Scientist: The binder covers a mostly helical surface of a DUF835 domain-containing protein from an uncultured archaeon, along with neighbouring strands and loops.

The target sequence: MITLIITKSEKVQEAFLNSVKKLRTQGVCVLLVKSYSAIAGLLAKNSVKTSNFLFIDTLSSSELDNVIYVPQEDLTGLSISISAALQSLPEKAALVFDSFSTLSIKHDSKVVAKFARFLSQRLHYWKTEAVIIVAKESTDPELLAVLKQSVDKVEEK

The starting binder, an 84-residue miniprotein: RRRRRSEEEEEEERLRRQIVRLLLREGRGDFREILREFREEADELRAFFKDDDEMLEKADRLFDRIEESMEEIKEEIEEELREQ

A model of the two together, with the target as the first chain:
């Protein structure tokens, strides 16, 4: 099941943290807003066992085994890294994006919409539980429409 | 321009190493099944980029390097088993 969370820009980090805290399985987190180093302390304070997670950091690299750096410009690298990360975990893992619409900073929104549709098709094929977060104020209406059509559940918070 | 290509090559190699490390994480199953699943996802991504020649070329380079790395690791493992 793919859930789209539409929220205010200032609530994106809270929505991401709440989504990660609700996971009862292993997970893959795509970090588009803040690097792992910027959020690691907050995760620890909220009792998130980061050893149960792989993080795809799109902002900066690190030397941690559970953190993978993929530049936001590289949709090929991002897609195959998500696939590899999900396959690498011993049990079915969930996927969480901290702000999917952030990809529109580096890419045309129509390209991001195509990528969203492609990714949702792959997530459905893999039967992966996913949470996609967007900031309503900064999301192109066309991209938002494609996201709503591509997911199974829409939550506005 | 040469610096851009060198930097792009270094980034592709770093990503290749990360992906191979993920695919071959300890406790994973059959190596042939892992490679087959990787190839399936690579093919789906090629289909997604089918109208973008530059993206296809970048994707093909990355996928070829990953496959080469996995085949080399497979051969090293098989050679070690024969010596036992």
């Amino acid at each position: 099941m793919i859930t789209l969370i539409i929220t205010k820009s200032e609530k994106v980090q809270e929505a991401f943290l709440n989504s990660v805290k609700k996971l009862r399985t292993q997970g893959v987190c795509v970090l588009l807003v803040k690097s792992y180093s910027a959020i690691a302390g907050l995760l620890a304070k909220n009792s998130v066992k980061t050893s149960n997670f792989l993080f795809i950091d799109t902002l900066s690299s690190s030397e941690l085994d559970n953190v993978i750096y993929v530049p936001q410009e590289d949709l090929t690298g991002l897609s195959i890294s998500i696939s590899a990360a999900l396959q690498s975990l011993p049990e079915k893992a969930a996927l969480v994006f901290d702000s999917f619409s952030t990809l529109s900073i580096k890419h045309d929104s129509k390209v991001v919409a195509k990528f969203a549709r492609f990714l949702s098709q792959r997530l459905h094929y893999w039967k992966t539980e996913a949470v996609i977060i967007v900031a309503k104020e900064s999301t192109d209406p066309e991209l938002l429409a494609v996201l709503k059509q591509s997911v199974d559940k829409v939550e506005e918070k | 321009r040469r610096r851009r290509r060198s930097e792009e090559e270094e980034e592709e190699e770093r990503l290749r190493r990360q992906i191979v490390r993920l695919l071959l994480r300890e406790g994973r199953g059959d190596f042939r099944e892992i490679l087959r699943e990787f190839r399936e996802e690579a093919d789906e991504l090629r289909a997604f980029f089918k109208d973008d020649d530059e993206m296809l070329e970048k994707a093909d380079r990355l996928f070829d390097r990953i496959e080469e790395s996995m085949e080399e690791i497979k051969e090293e493992i098989e050679e070690e088993l024969r010596e036992q």

Colleague: Every structure and binding outcome here is a computed prediction, with nothing measured experimentally. Each mutant is compared with the parent sequence, the best binder so far.

Scientist: Would F38Y+E40D, in binder helix 2, disrupt binding?

Colleague: Yes, predicted binding is badly disrupted. Y38 only grazes target I80, where phenylalanine packs, and the shorter D40 loses the hydrogen bond to target Y125. Either could be responsible.

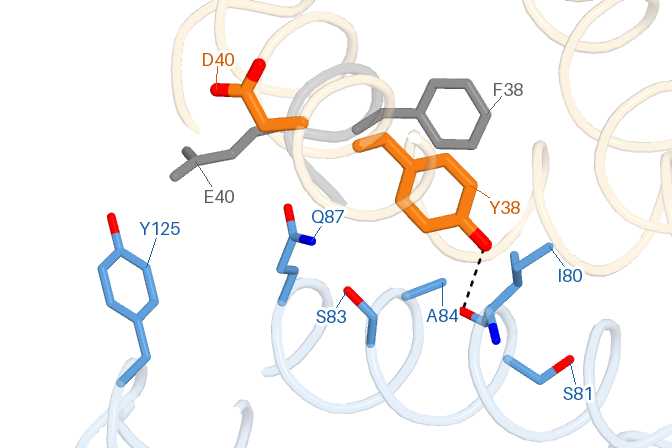
F38Y+E40D near target I80 and Y125, with old side chains gray, new ones orange and target residues blue. Here and below, any dashes link polar atoms that lie close in one sampled model; the discussion ignores those that don't recur across predictions.

Scientist: If we swap in L23T+R28K+E40A, does the binder hold on differently?

Colleague: Yes, its modelled hold is far weaker. Position 23 leaves target A84, loop position 28 loses target Q87 and S88, and alanine cannot hydrogen-bond to target Y125.

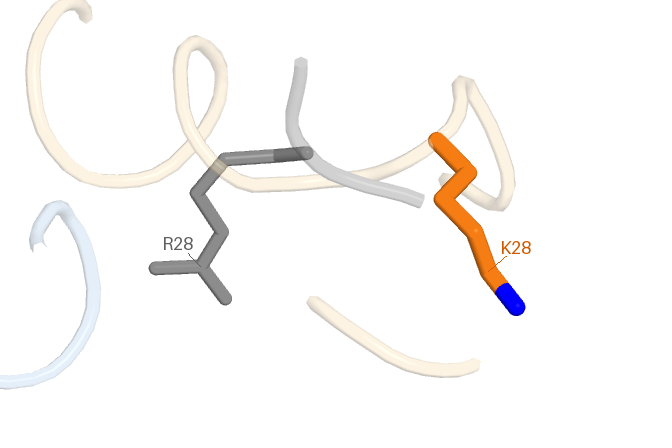
R28K, with the old binder overlaid on the new pose and no target residue close enough to draw.

Scientist: Does E11L+L45A+F48R undermine what the parent does well?

Colleague: Yes, severely, and no reliable pose is predicted. In the parent, L45 and F48 both pack against target F118. Shrinking one and charging the other probably spoils that hydrophobic cluster.

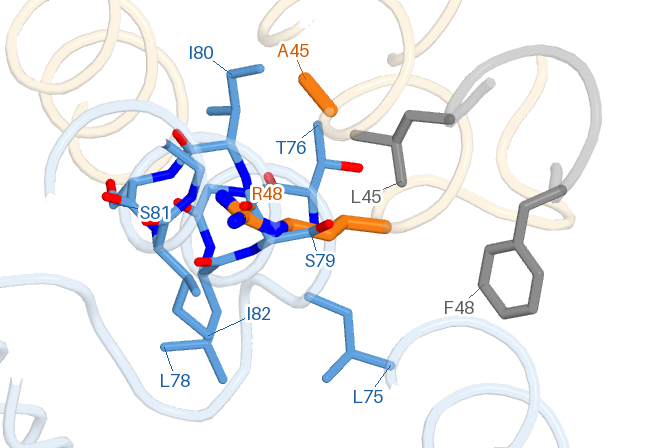
L45A+F48R overlaid on the parent's pose, near target T76, S79 and I80.

Scientist: Would F49Q+F63L hurt how the binder sticks?

Colleague: Yes, it's predicted to hurt. Both phenylalanines lie against target T76, and neither replacement does, although L63 keeps target I80.

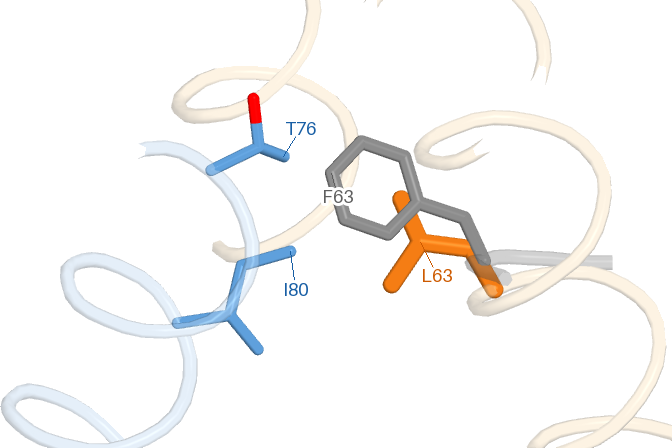
F63L beside target T76 and I80.

Scientist: Might E41K be expected to bind more poorly?

Colleague: No, it's expected to bind better, so it becomes the parent. Lysine still packs on target W126 but gives up a hydrogen bond to it and a salt bridge to target R122. Meanwhile, binder L23 and I34 reach target Q87, and E44 reaches target Y125, which may outweigh those losses.

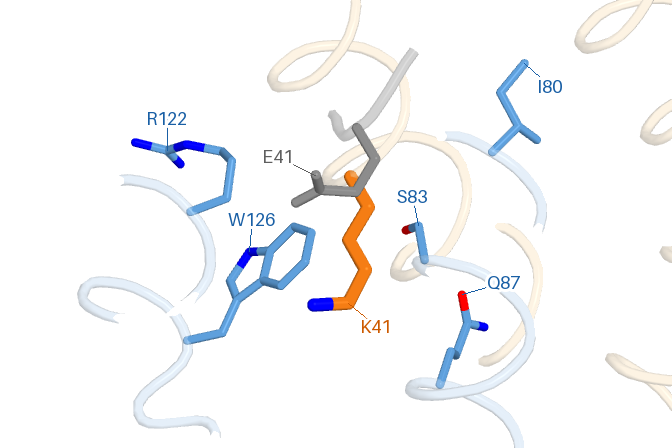
E41K near target R122 and W126.

Scientist: Judge I34F+E37L+A47V: does binding drop?

Colleague: Yes, predicted binding drops steeply, with no trustworthy pose. The parent's I34 backbone and E37 both meet target Q87, a polar residue that may suit these more hydrophobic, bulkier neighbours poorly.

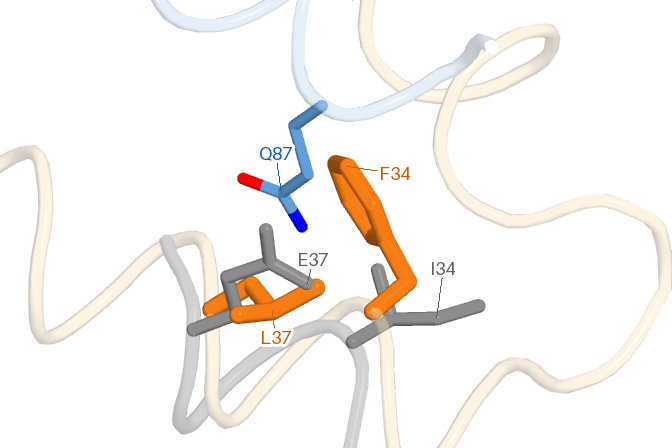
I34F+E37L overlaid on the parent's pose, beside target Q87.

Scientist: Would K58M, in helix 3, disrupt binding?

Colleague: Yes, severely in the prediction, which finds no convincing pose. K58 packs on target T76 and forms a salt bridge with target D74. Methionine is similarly long but neutral, suggesting that the charge matters.

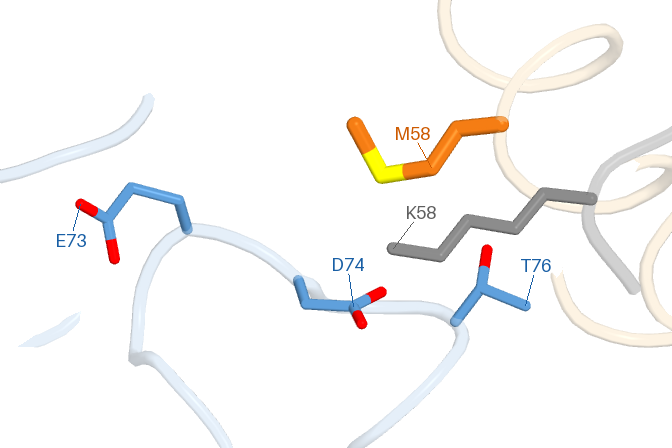
K58M near target E73, D74 and T76.

Scientist: If we swap in E44A+L45V, does the hold change?

Colleague: Yes, the computed hold weakens greatly. A44 still touches target R122 but loses the salt bridge, plus contacts with target Y125 and W126. The shorter V45 leaves target S79 and I80 and hardly reaches F118.

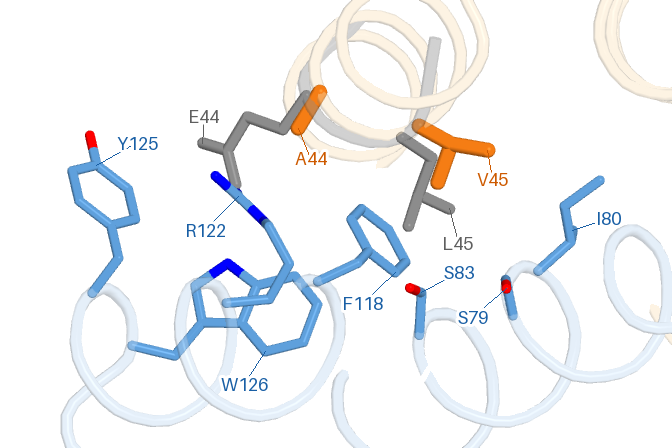
E44A+L45V near target I80, F118 and R122.

Scientist: Does R21F+K58S+A59V undermine the parent?

Colleague: Yes, predicted binding is far worse, and the pose is uncertain. Phenylalanine cannot supply R21's hydrogen bond to the backbone of target D65, and serine lacks the charge to pair with target D74.

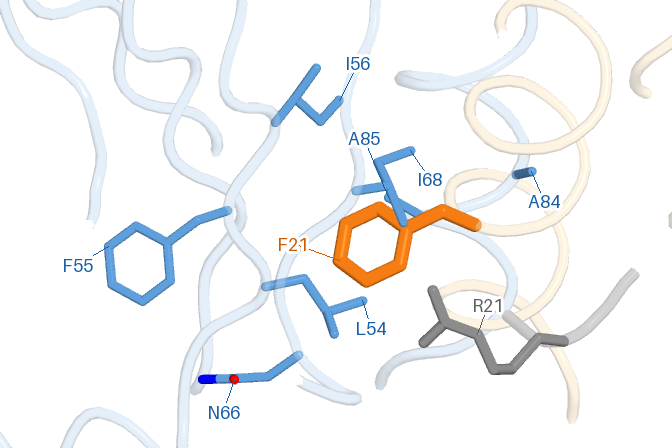
R21F overlaid on the parent's pose, near target L54, N66 and I68.

Scientist: Would L23Y+E26A+K41L hurt?

Colleague: Yes, it's predicted to hurt. L41 adds target I80 to its W126 contact, but Y23 keeps only target A84, losing Q87, and A26 makes little contact. Binder R21 and I34 also lose hydrogen bonds, perhaps outweighing the added packing.

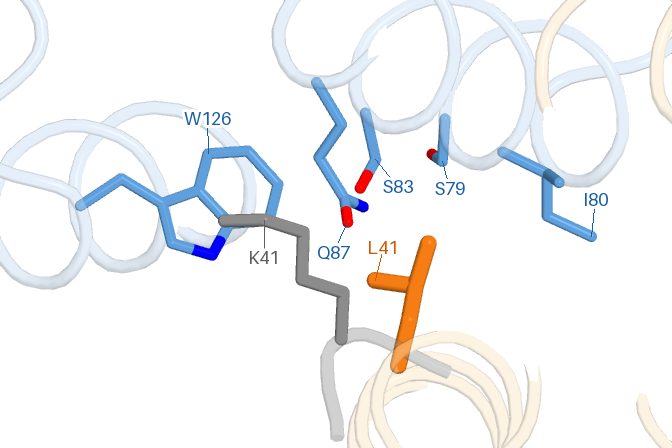
K41L near target I80 and W126.

Scientist: Might L15F, in helix 1, bind more poorly?

Colleague: Yes, far poorer binding is expected. The ring adds target V70 and I80 to leucine's G77 contact, yet binder R21 leaves target D65 and R25 leaves target L54. The extra bulk may shift the helix.

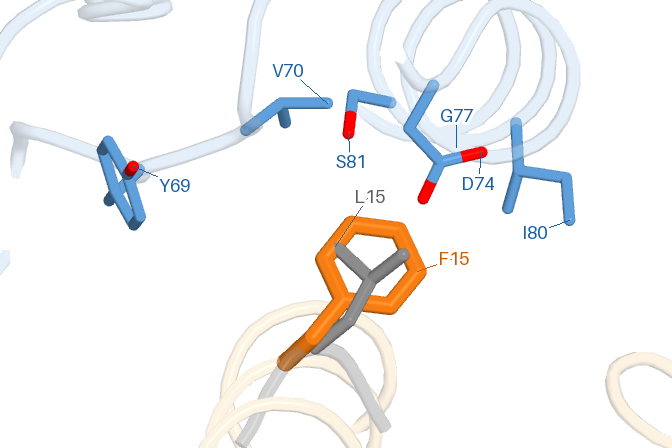
L15F among target V70, G77 and I80.

Scientist: Judge I34M+L45F: does binding drop?

Colleague: Yes, it drops in the model. M34 keeps the backbone hydrogen bond to target Q87, while F45 trades target I80 for T76. Binder E44 loses target Y125 and W126, so the ring may be displacing its neighbours.

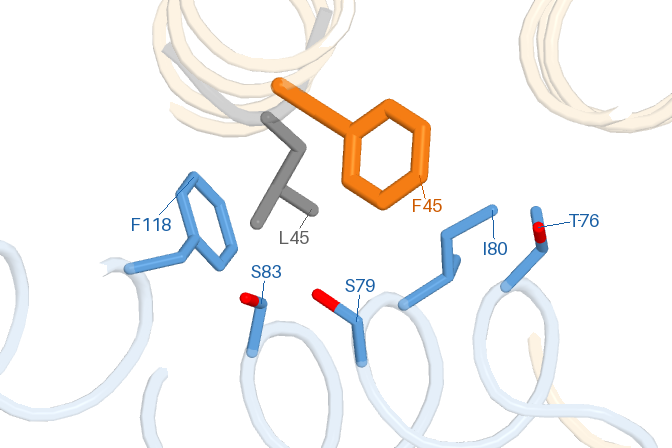
L45F near target T76, I80 and F118.

Scientist: Would L22V+K41N+F49Y disrupt binding?

Colleague: No, predicted binding improves, and this becomes the parent. N41 keeps target W126 and hydrogen-bonds to target R122, plausibly a better partner for a neutral amide than for lysine. Y49 moves from target T76 and S79 to K114 and F118, while V22 keeps only target I68. No single mutation can take the credit.

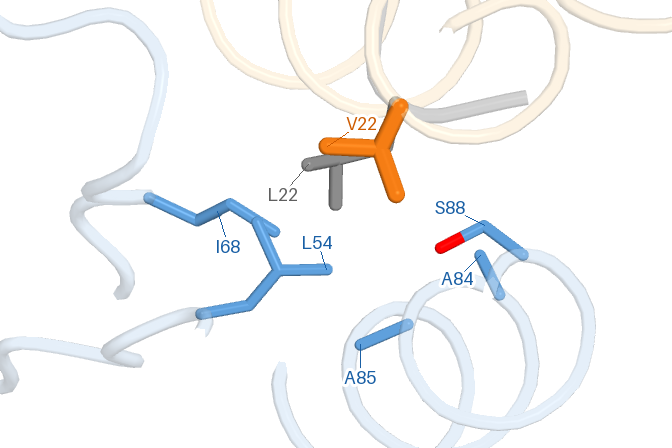
L22V near target L54, I68 and A85.

Scientist: If we swap in D53E+F63L, does the hold change?

Colleague: Yes, the modelled hold is better, so both are carried forward. Position 53 makes no lasting contact either way, and L63 keeps target I80. Binder L45 regains target S79 and I80, and Y49 returns to target T76. F63L fares differently alongside F49Q, so context probably matters.

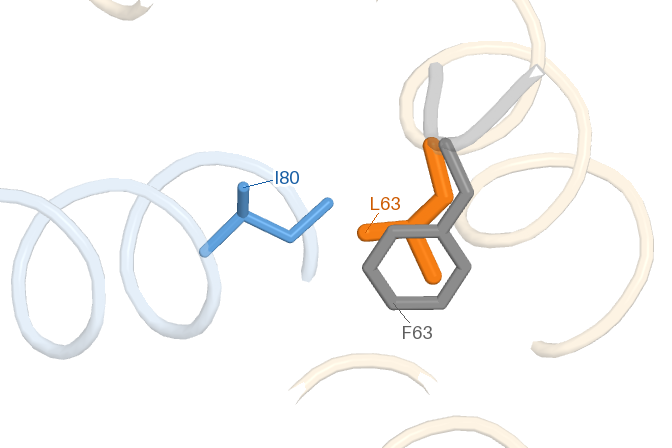
F63L beside target I80.

Scientist: Does L23A+E44A+E57R undermine that parent?

Colleague: Yes, heavily, according to the prediction. A23 scarcely reaches target A84 and Q87, where leucine packs, and A44 again loses the salt bridge to target R122. Position 57 stays off the interface.

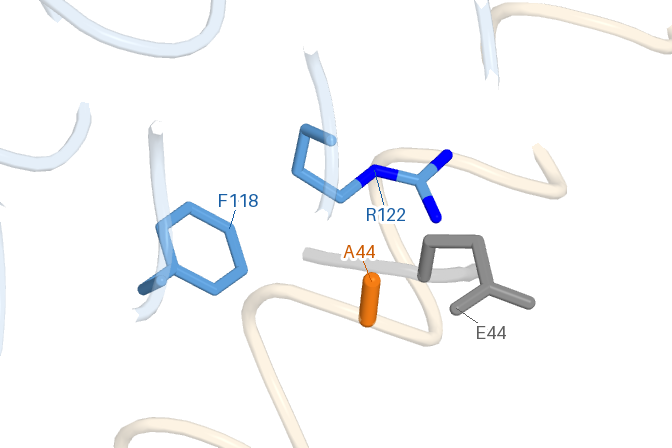
E44A beside target F118 and R122.

Scientist: Would F48H+M55R+E83R hurt?

Colleague: Yes, it's predicted to hurt badly, and the pose changes. H48 loses target K114 and F118, and R55 loses target L75 and T76, probably because those patches favor nonpolar partners. R83's backbone now hydrogen-bonds to target K114.

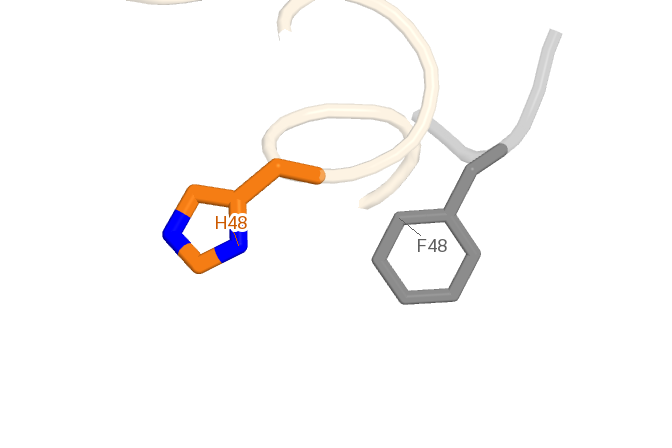
F48H, with the old binder overlaid on the new pose and no target residue close enough to draw.

Scientist: Might I19L+E37R bind more poorly?

Colleague: No, similar binding is expected, and the parent stays. L19 packs on target I68 and S81, firming up slight contacts. R37 meets target Q87 as glutamate does, suggesting either charge is tolerated.

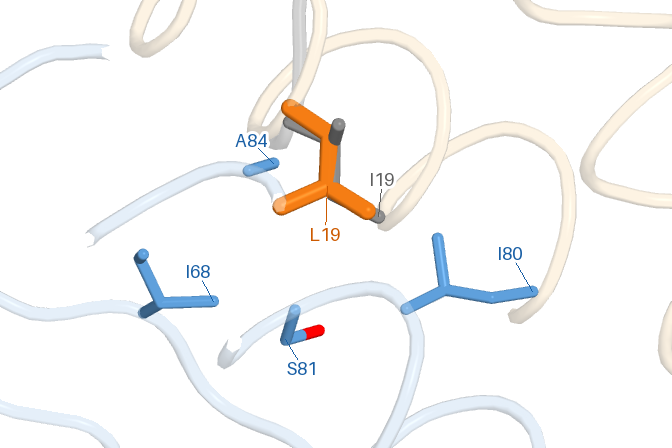
I19L near target I68, I80 and S81.

Scientist: Judge S6T+E26Q: does binding drop?

Colleague: No, predicted binding holds steady, so the parent stays. Position 6 has no stable contact before or after, and Q26 merely brushes target S88 and P90.

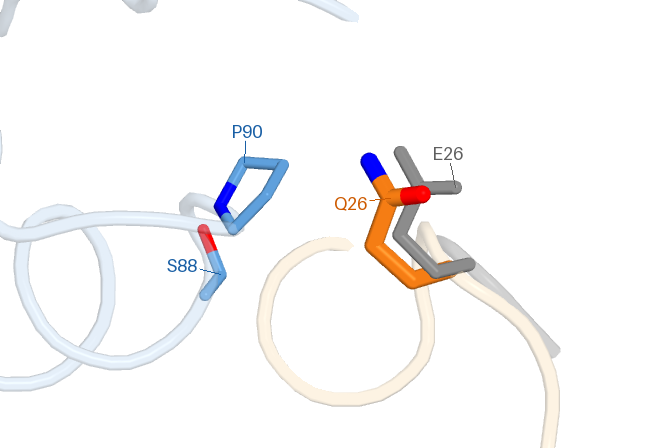
E26Q near target S88 and P90.

Scientist: Which design is best overall?

Colleague: The one carrying L22V+E41N+F49Y+D53E+F63L. It is predicted to bind far better than the start, with a confidently modelled interface.

Its sequence: RRRRRSEEEEEEERLRRQIVRVLLREGRGDFREILREFRENADELRAFYKDDEEMLEKADRLLDRIEESMEEIKEEIEEELREQ

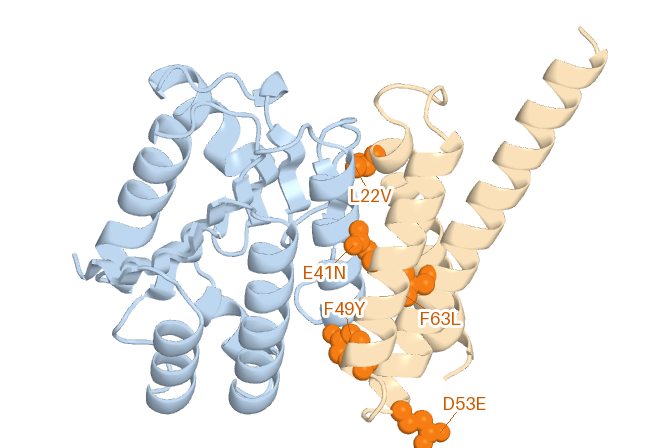
The final complex, with the target pale blue, the binder pale orange and side chains that differ from the start as orange spheres.

Scientist: So what does this target want from a binder?

Colleague: The predictions favor well-fitted hydrophobic packing bordered by polar contacts. That means binder L15 against target V70 and G77, L23 against target A84 and Q87, L45 against target I80 and F118, and F48 against target K114 and F118. Binder Y49 and M55 cover target T76, and L63 covers target I80.

Around these, they favor positive K58 opposite target D74, negative E44 opposite target R122, and hydrogen bonds from R21 to the backbone around target D65, E40 to target Y125, and N41 to target S83, R122 and W126.

The clearest things to avoid, each shown by a single mutation, are a bulky ring at binder position 15 and losing the charge at 58. Resizing L23 or L45, shortening E40 or E44, and making position 48 polar also look unfavorable, though those changes only appear in combination with others.